# A minibinder against methyltransferase type 12 from Micrococcales

Target sequence: MAIIADNKDWTWILSKPCPECGFNAQEVTPASVATTIPALLPRWQAALKGPNVEERPNSATWSVLEYSAHVRDVFEVFTTRLELMLSQDNPSFANWDQDQAAVEGGYSQLDPDEVSADLVQNGLDAASAFGAVPLEAWQRRGLRSNGSVFTVVTLSGYFLHDVIHHLHDINA

Starting binder: QRDRYGYTPREQLDRAPVAFPERSAELLEQTKGHPDLVARAEARIEKWERRLLRYAARVRAQELAAQ

Co-folded model of the target and the binder:
């Protein structure tokens, strides 16, 4: 599977600030996701218009294009998870394998302009979905197949961290 | 022609007939019995299909230009 991206489970981020990017997931709510994500989208757009977006900085590190395609898909995955949590009682959802998705989706070969447009649309859709969550639904739960338990609030923090952390990964 | 994972664009596209149906089936199974969720799942699958078709068209154009 060629380049190794770290497929870590980042749920520990829900208990302390990220030492790499400084993000504090404990402060996040669905409402703050709704305001923060649209504010971040121009940074992704600008990164994709830069030079050498298809080049990996080394064999172990994704390119700007690959990270952007990943974040595009993160927006879809977490919007789907949110929708399941809002409409079903404690649903289970599969752990998503981001490395397999990158290979199967051909991330390194995508058109940067198409990725940028899809990323922005998915980000706006995610912001709208999280912003529409009524307060009484914030503690609804969901399960990953590996036993991790989320509420809508902790899912929001986990999700937003992934988006922000990868801006640090591409030094945007 | 090979990407940094060792695959050509044609090889990457050839993997989609296995991966796309599997991903689609998982989403439909997760939403089974919930009509509103099924409708949203179908819309997402259609979006994924359009992305796949755009990629396939790009690969075909590259192959034709190389002739």
């Amino acid at each position: 599977m060629a380049i190794i991206a770290d497929n870590k489970d980042w749920t520990w981020i829900l208990s302390k600030p990220c030492p790499e990017c400084g993000f504090n997931a404990q402060e996040v709510t669905p409402a703050s996701v709704a305001t923060t994500i649209p504010a971040l989208l121009p940074r992704w757009q600008a990164a994709l218009k830069g030079p050498n977006v298809e080049e990996r900085p080394n064999s172990a590190t994704w390119s700007v294009l690959e990270y952007s395609a990943h974040v595009r898909d993160v927006f879809e995955v977490f919007t789907t998870r949110l929708e399941l949590m809002l409409s079903q009682d404690n649903p289970s959802f599969a752990n998503w394998d981001q490395d397999q998705a990158a290979v199967e989706g051909g991330y390194s070969q995508l058109d940067p302009d198409e990725v940028s447009a899809d990323l922005v649309q998915n980000g706006l859709d995610a912001a709208s979905a999280f912003g529409a969550v009524p307060l009484e639904a914030w503690q609804r739960r969901g399960l990953r197949s590996n036993g991790s338990v989320f509420t809508v609030v902790t899912l929001s923090g986990y999700f937003l961290h992934d988006v922000i952390h990868h801006l640090h990964d591409i030094n945007a | 022609q090979r990407d940094r994972y060792g695959y050509t664009p044609r090889e990457q596209l050839d993997r989609a007939p296995v991966a796309f149906p599997e991903r689609s089936a998982e989403l439909l199974e997760q939403t089974k019995g919930h009509p509103d969720l099924v409708a949203r799942a179908e819309a997402r699958i259609e979006k994924w299909e359009r992305r796949l078709l755009r990629y396939a068209a790009r690969v075909r154009a590259q192959e034709l230009a190389a002739q």

## The site

The 67-residue binder has an N-terminal loop and two helices. Helix 2 runs along an acidic stretch of the target that includes Asp73, Glu76, Glu83, Glu114 and Asp118. The loop and helix 1 face target Val103, Glu104 and Gln109, and the end of helix 1 reaches target Leu84 and Gln88.

All structures and outcomes here are computed predictions, and no binding has been measured. Every swap is in the binder, and residues belong to the binder unless marked as the target's. Each variant is built on and compared with the current lead, initially the starting design.

## Around target Glu83 and Val103

The first variant combines D3E, R23I and R40H. Arg23 forms a salt bridge with target Glu76, while Asp3 and Arg40 only graze target Ser108 and Glu83, respectively. Predicted binding is weaker, and the model cannot place the binder reliably. Removing positive charge opposite an acidic surface may contribute, though no swap is tested alone.

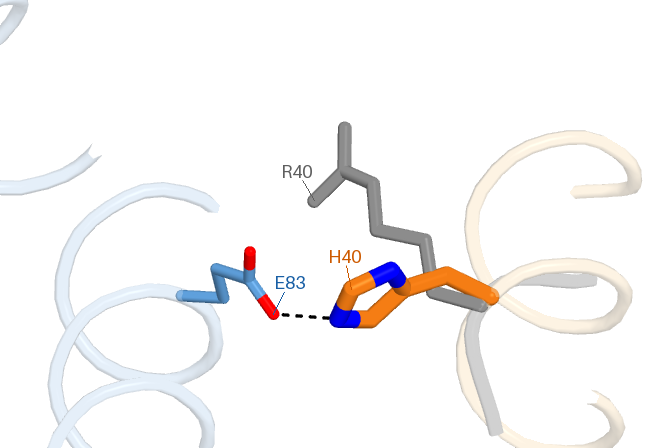
R40H beside target Glu83, with the old side chain gray, the new one orange and target residues blue. These views use one predicted model apiece and draw its polar contacts as dashes; the discussion ignores those that don't recur across predictions.

Next come D3N, Q30E and L37R. Asp3 is peripheral, Gln30 rests on target Leu84 and hydrogen-bonds through its backbone to target Gln88, and Leu37 lies against target Glu83 and Ser87. The variant ranks lower, with no dependable binding geometry. New charges may suit the patch around target Leu84 poorly.

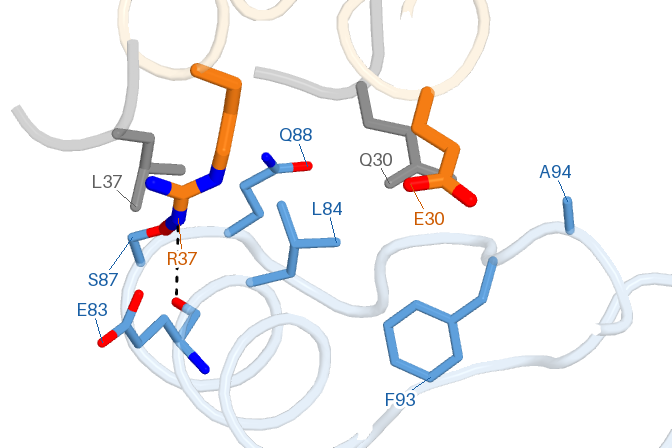
L37R and Q30E near target Glu83, Leu84, Ser87 and Gln88.

Y5M, Q12L and L37V change Tyr5, which sits on target Val103, Gln12, which skims target Gly106, Ser108 and Gln109, and Leu37 again. Predicted affinity is lower and the placement is uncertain. Methionine lacks tyrosine's ring and valine is shorter than leucine, so either could loosen the fit.

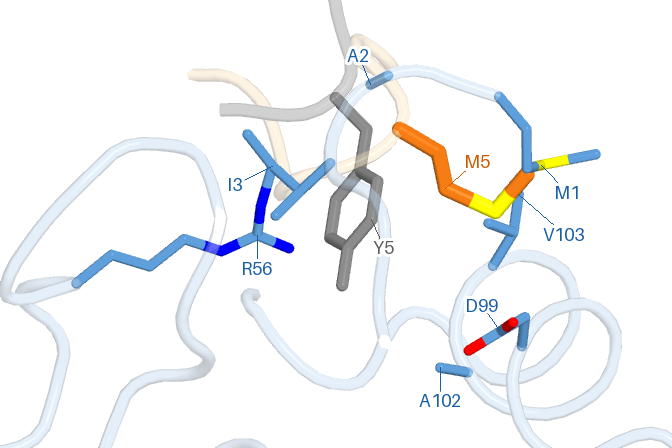
Y5M, overlaid on the earlier design's pose, near target Asp99, Ala102 and Val103.

## The N-terminal loop and helix 2

R4P, K32R and Y55L arrive together. Arg4 leans on target Arg56, Lys32 has no stable partner, and Tyr55 contacts target Gln109. Predicted binding is much stronger, and this variant becomes the current lead. Pro4 and Leu55 keep their predecessors' partners, and Arg32 stays free. Elsewhere, Arg23 gains a salt bridge to target Glu104 and Gln30 a hydrogen bond to the backbone of target Ala94, while Arg51 loses its bridge to target Glu76. Proline may stiffen the loop and relieve repulsion from target Arg56, but the credit cannot be divided among the swaps.

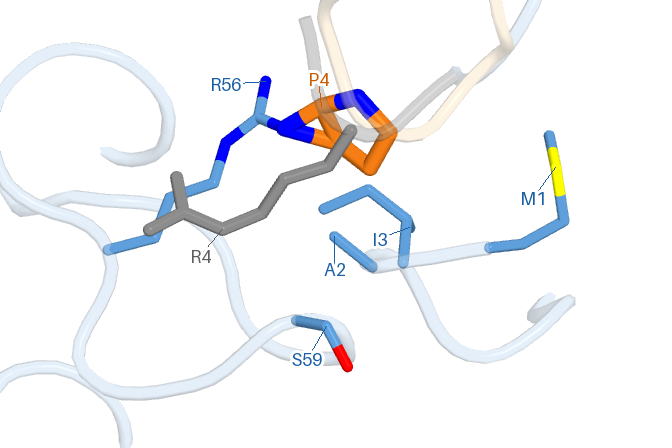
R4P near target Arg56 and Ser59, with the old binder overlaid on the new pose.

R51Q alone replaces an arginine that bridges to target Asp73 and Asp118 while lying against the like-charged target Arg72. Predicted affinity drops. Gln51 only brushes target Asp118, and the bridges from Arg23 to target Glu104 and from Arg58 to target Asp111 also go, although Arg15 picks up target Glu104. Arg51's salt bridges apparently outweigh the nearby repulsion.

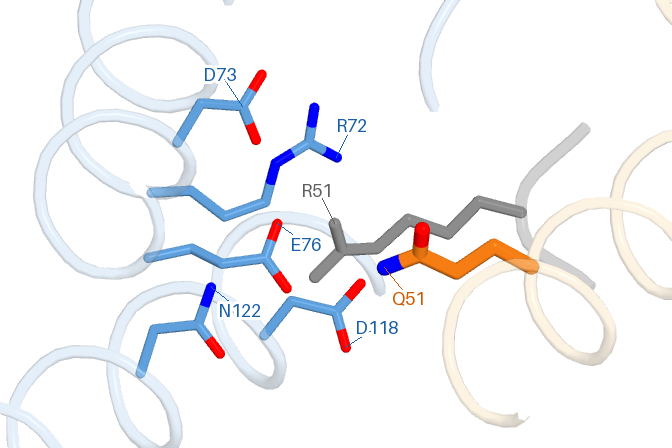
R51Q among target Arg72, Asp73, Glu76 and Asp118.

Another variant joins R51Q to Q12M and E49R. Besides the bridging Arg51, it replaces Gln12, now against target Gly106, and Glu49, which has no lasting contact. It ranks far lower and yields no trustworthy complex. Losing Arg51 probably contributes, but the larger drop suggests that the other swaps matter too.

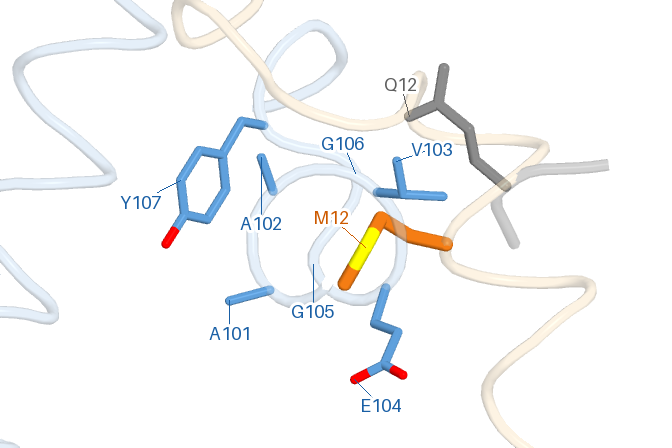
Q12M, overlaid on the earlier design's pose, near target Val103 and Gly106.

R2K exchanges one positive side chain for another at a position with no stable target contact. Predicted binding weakens. Lys2 is also unengaged, yet Tyr5 loses target Ile3, Leu37 loses target Leu84, and Gln30 loses its bond to target Ala94. Nothing at position 2 explains these changes.

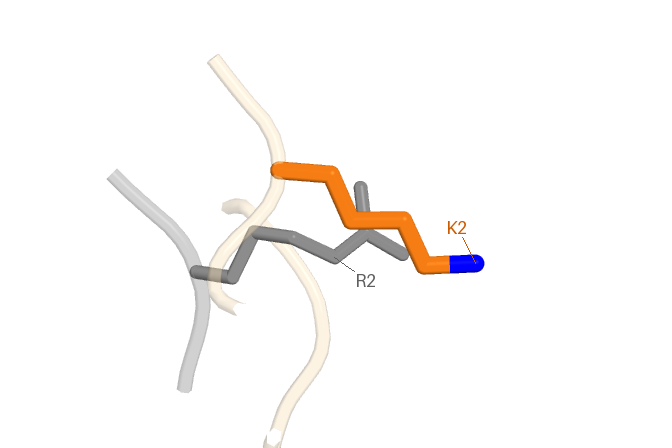
R2K, with the old binder overlaid on the new pose and no target residue close enough to draw.

Y5H, Q12H and A19Q alter the face around target Val103. Tyr5 covers target Ile3, Asp99 and Val103 and hydrogen-bonds to the aspartate, Gln12 meets target Gly106, and Ala19 meets target Glu104. Predicted affinity is much lower. His12 bonds to the backbone of target Val103 and Gln19 to target Glu104, but His5 keeps only target Val103. Arg23's bridge to target Glu104 and Gln30's bond to target Ala94 disappear, while Arg51 regains target Glu76. The new polar contacts seem unable to repay those losses.

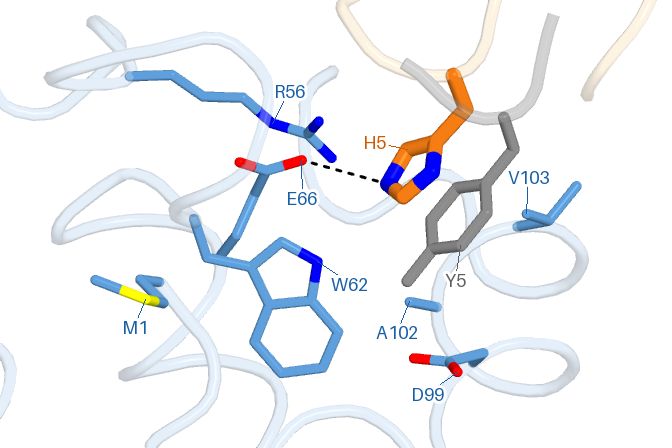
Y5H near target Trp62, Asp99 and Val103.

## Helix 1, the connecting loop and the acidic stretch

E26Q, Q30R and R58Q touch both helices. Glu26 has no steady partner, Gln30 fits against target Leu84, Gln88 and Ala94, and Arg58 bonds to the backbone of target Gln109 and bridges to target Asp111. Predicted binding is far weaker, with the binder's position unresolved. Arginine may be too long for position 30, and glutamine cannot form a salt bridge at 58.

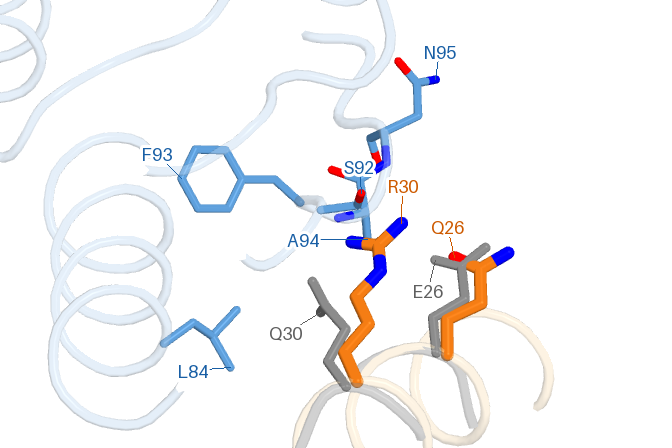
Q30R and E26Q, overlaid on the earlier design's pose, near target Leu84, Phe93 and Ala94.

R2K and Q12M return alongside H34D. Arg2 is free, Gln12 touches target Gly106, and His34 rests on target Gln88. The variant ranks higher and takes over as the current lead. Lys2 remains free, Met12 lightly contacts target Val103, Gly106, Ser108 and Gln109, and Asp34 hydrogen-bonds to target Ser87. Tyr5 also gains a bond to target Trp62. These bonds may explain the gain. Since R2K ranks lower alone, the other swaps or the combination are the likelier source.

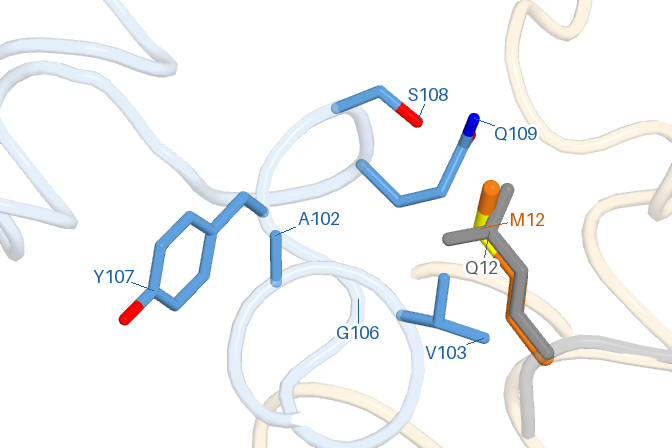
Q12M near target Val103, Gly106, Ser108 and Gln109.

Q30H, L37F and R40Q surround target Glu83 and Leu84. Gln30 bonds to target Gln88 and Ala94, Leu37 contacts target Glu83 and Ser87, and Arg40 now bridges to target Glu83. Predicted affinity falls sharply, and no reliable arrangement emerges. The rigid rings may crowd this patch, while Gln40 lacks the charge for a bridge.

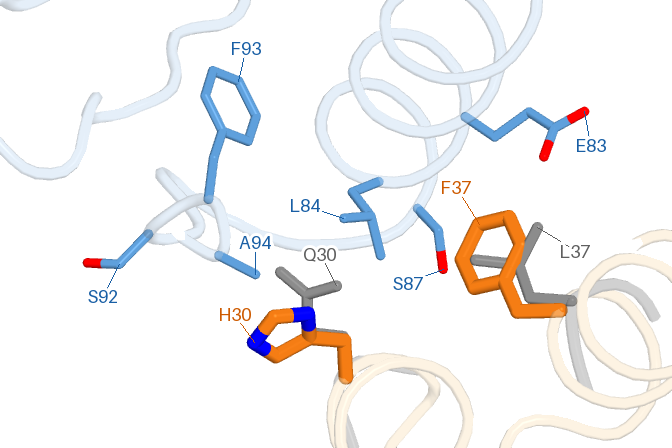
Q30H and L37F, overlaid on the earlier design's pose, near target Glu83, Leu84, Ser87 and Ala94.

Y5L, A16V and R51L introduce aliphatic side chains. Tyr5 bonds to target Trp62 and Asp99 and covers target Ala102 and Val103, Ala16 grazes target Glu104, and Arg51 bridges to target Asp73 and Asp118. This variant ranks much lower. Leu5 contacts target Arg56 instead, Val16 still grazes target Glu104, and Leu51 just reaches target Asp118. Asp3 gains a bond to target Ser108, but Asp34 loses its bond to target Ser87. Leucine supplies neither a hydroxyl nor a charge, which probably costs at both positions.

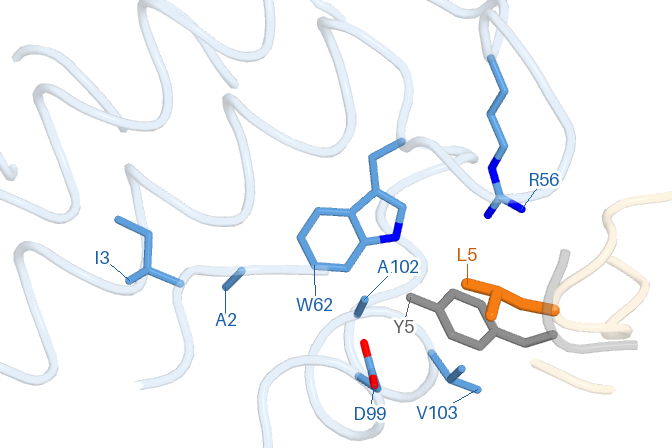
Y5L near target Arg56, Trp62, Asp99 and Val103.

A16Y, A19K and R54E replace the alanines facing target Glu104 and an arginine that bridges to target Glu114. Predicted binding is much weaker, and the docking is uncertain. Glu54 would face a like charge, and the larger residues may not fit where helix 1 approaches the target.

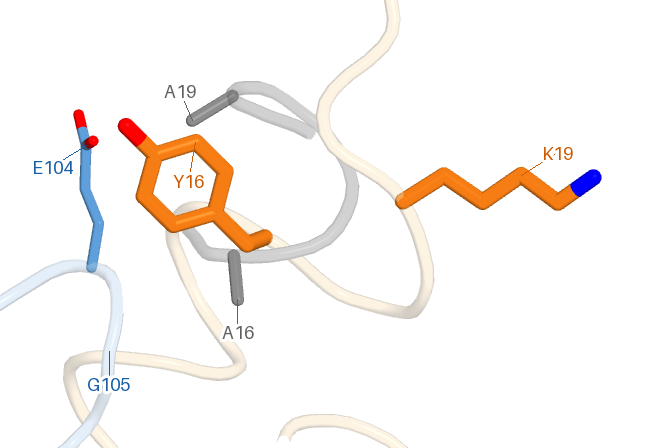
A16Y and A19K, overlaid on the earlier design's pose, beside target Glu104 and Gly105.

P21V changes a helix 1 proline with no consistent target contact. Predicted affinity rises, making this the current lead. Val21 has no steady contact either, and the Asp34 bond to target Ser87 and the Arg58 bridge to target Asp111 are lost. The contacts do not explain the gain, but valine restores a backbone NH and may let the helix form more regularly.

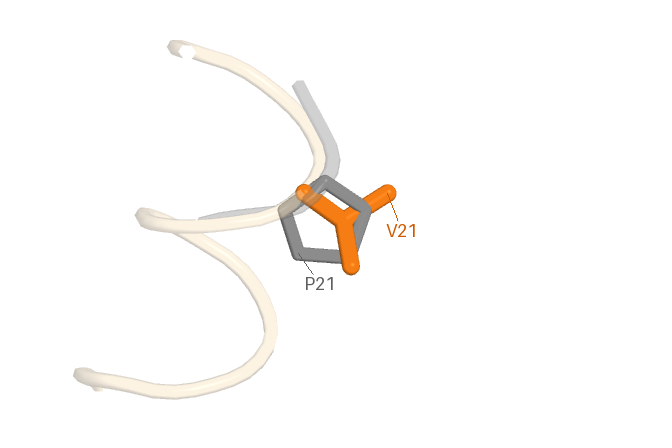
P21V, with no target residue close enough to draw.

## The end of helix 2 and the loop opposite target Arg56

P4F, R51W and R54M replace Pro4, now without a steady partner, and the arginines bridging to target Asp73, Asp118 and Glu114. The variant ranks far lower, and the model settles on no convincing placement. Bulky neutral residues are probably poor substitutes opposite these carboxylates.

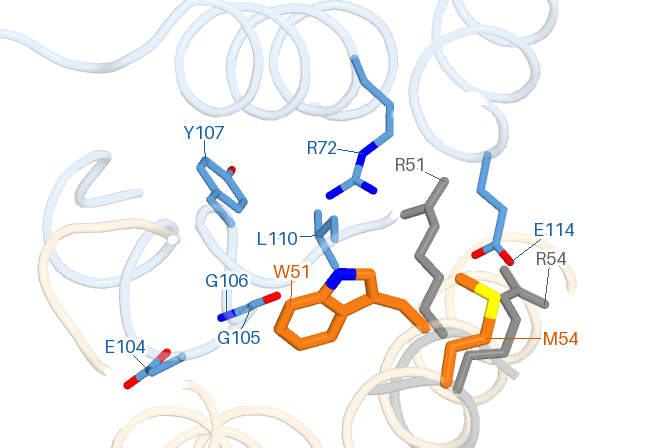
R51W and R54M, overlaid on the earlier design's pose, near target Arg72 and Glu114.

In D3A, R23H and L55F, the old residues are the unengaged Asp3, Arg23 bridging to target Glu104, and Leu55 against target Gly106 and Gln109. Predicted binding is essentially unchanged, so the current lead stays. Ala3 is free, His23 hydrogen-bonds to target Glu104, and Phe55 extends the contact to target Gly105. Each interface swap seems to preserve enough of the old role.

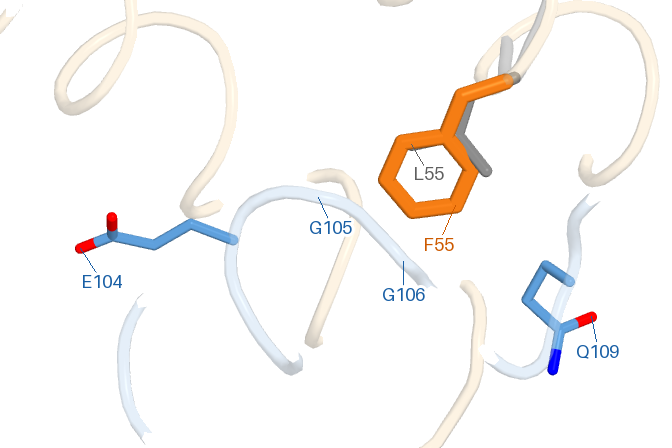
L55F against target Gly105, Gly106 and Gln109.

R15K, A19S and L55N change Arg15, which skims target Val103 and Glu104, Ala19 on target Glu104, and Leu55 on target Gly106 and Gln109. Predicted affinity is far lower. Ser19 adds a bond to target Glu104, but Lys15 and Asn55 hold no steady contact. Gln62 loses its bond to target Gln109, and Tyr5 and Arg58 lose packing. Asparagine is plausibly too small and polar to cover the exposed glycine backbone.

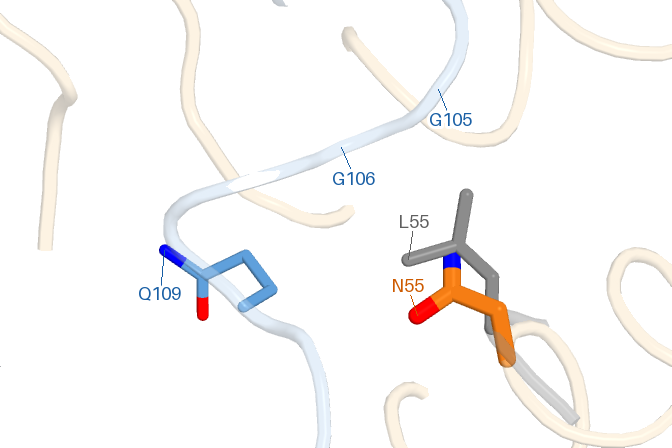
L55N near target Gly105, Gly106 and Gln109.

L37M, R51Q and L55F revisit Leu37 on target Glu83, Arg51 between target Asp73 and Asp118, and Leu55 on target Gly106 and Gln109. The variant ranks about level and is not carried forward. Met37 adds target Leu84 and Ser87, Phe55 adds target Gly105, and Arg32 bonds to target Gln88. Gln51 makes only glancing contacts, and Arg23 loses its bridge. Broader packing may offset the cost that R51Q shows alone.

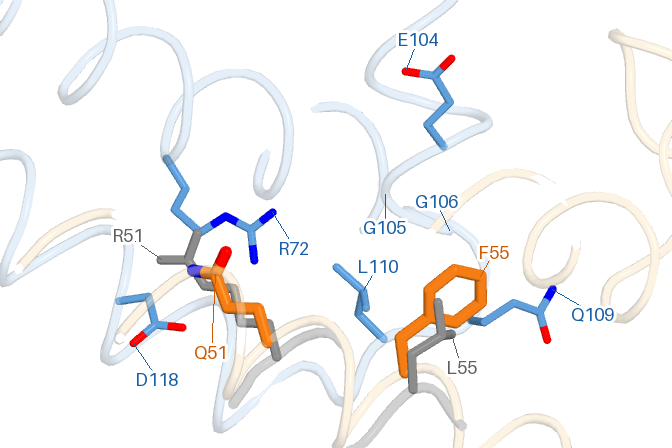
L55F and R51Q near target Arg72, Gly106, Gln109 and Asp118.

P4E puts an acid in place of the unengaged Pro4. Predicted affinity hardly moves, and the current lead is kept. Glu4 only brushes target Arg56 and Ser59 and forms no salt bridge, suggesting that proline itself is not essential here.

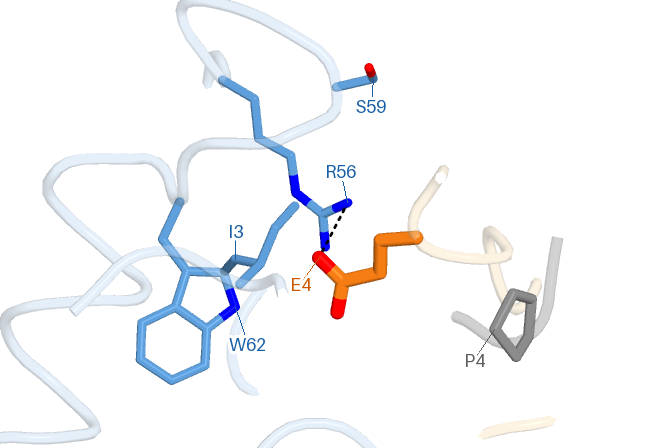
P4E near target Arg56 and Ser59, with the old binder overlaid on the new pose.

## What the target wants

The best design carries R2K, R4P, Q12M, P21V, K32R, H34D and Y55L. It ranks far higher than the start, and its interface is predicted with confidence.

Final binder: QKDPYGYTPREMLDRAPVAFVERSAELLEQTRGDPDLVARAEARIEKWERRLLRLAARVRAQELAAQ

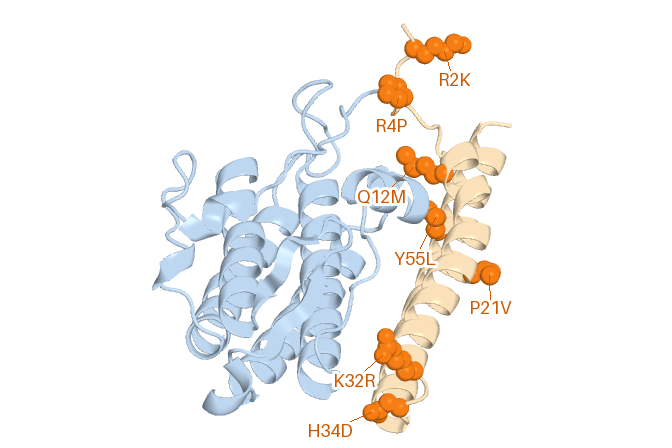
The final complex, with the target pale blue, the binder pale orange and the side chains changed from the start as orange spheres.

The predictions favor positive side chains along helix 2: Arg40 and Arg44 for target Glu83, Lys47 for target Glu76, Arg51 for target Asp73 and Asp118, and Arg54 for target Glu114. Only position 51 is tested alone. Trp48 also bonds to target Glu76, and Arg58 and Gln62 to target Gln109.

Around this charged core, they favor Tyr5's ring and hydroxyl near target Val103 and Trp62, Gln30 against target Leu84 and Ala94, and leucine or phenylalanine at 55 over target Gly106. Position 37 accepts leucine or methionine, and position 23 arginine or histidine facing target Glu104. Alanine remains the safer choice at 16 and 19, and valine is preferred to proline at 21.

The predictions argue against stripping charge from the interface side of helix 2, replacing Tyr5 or Gln30, and putting a small polar residue at 55. Most of this evidence comes from combined swaps, so it is firmer for patches than for single residues.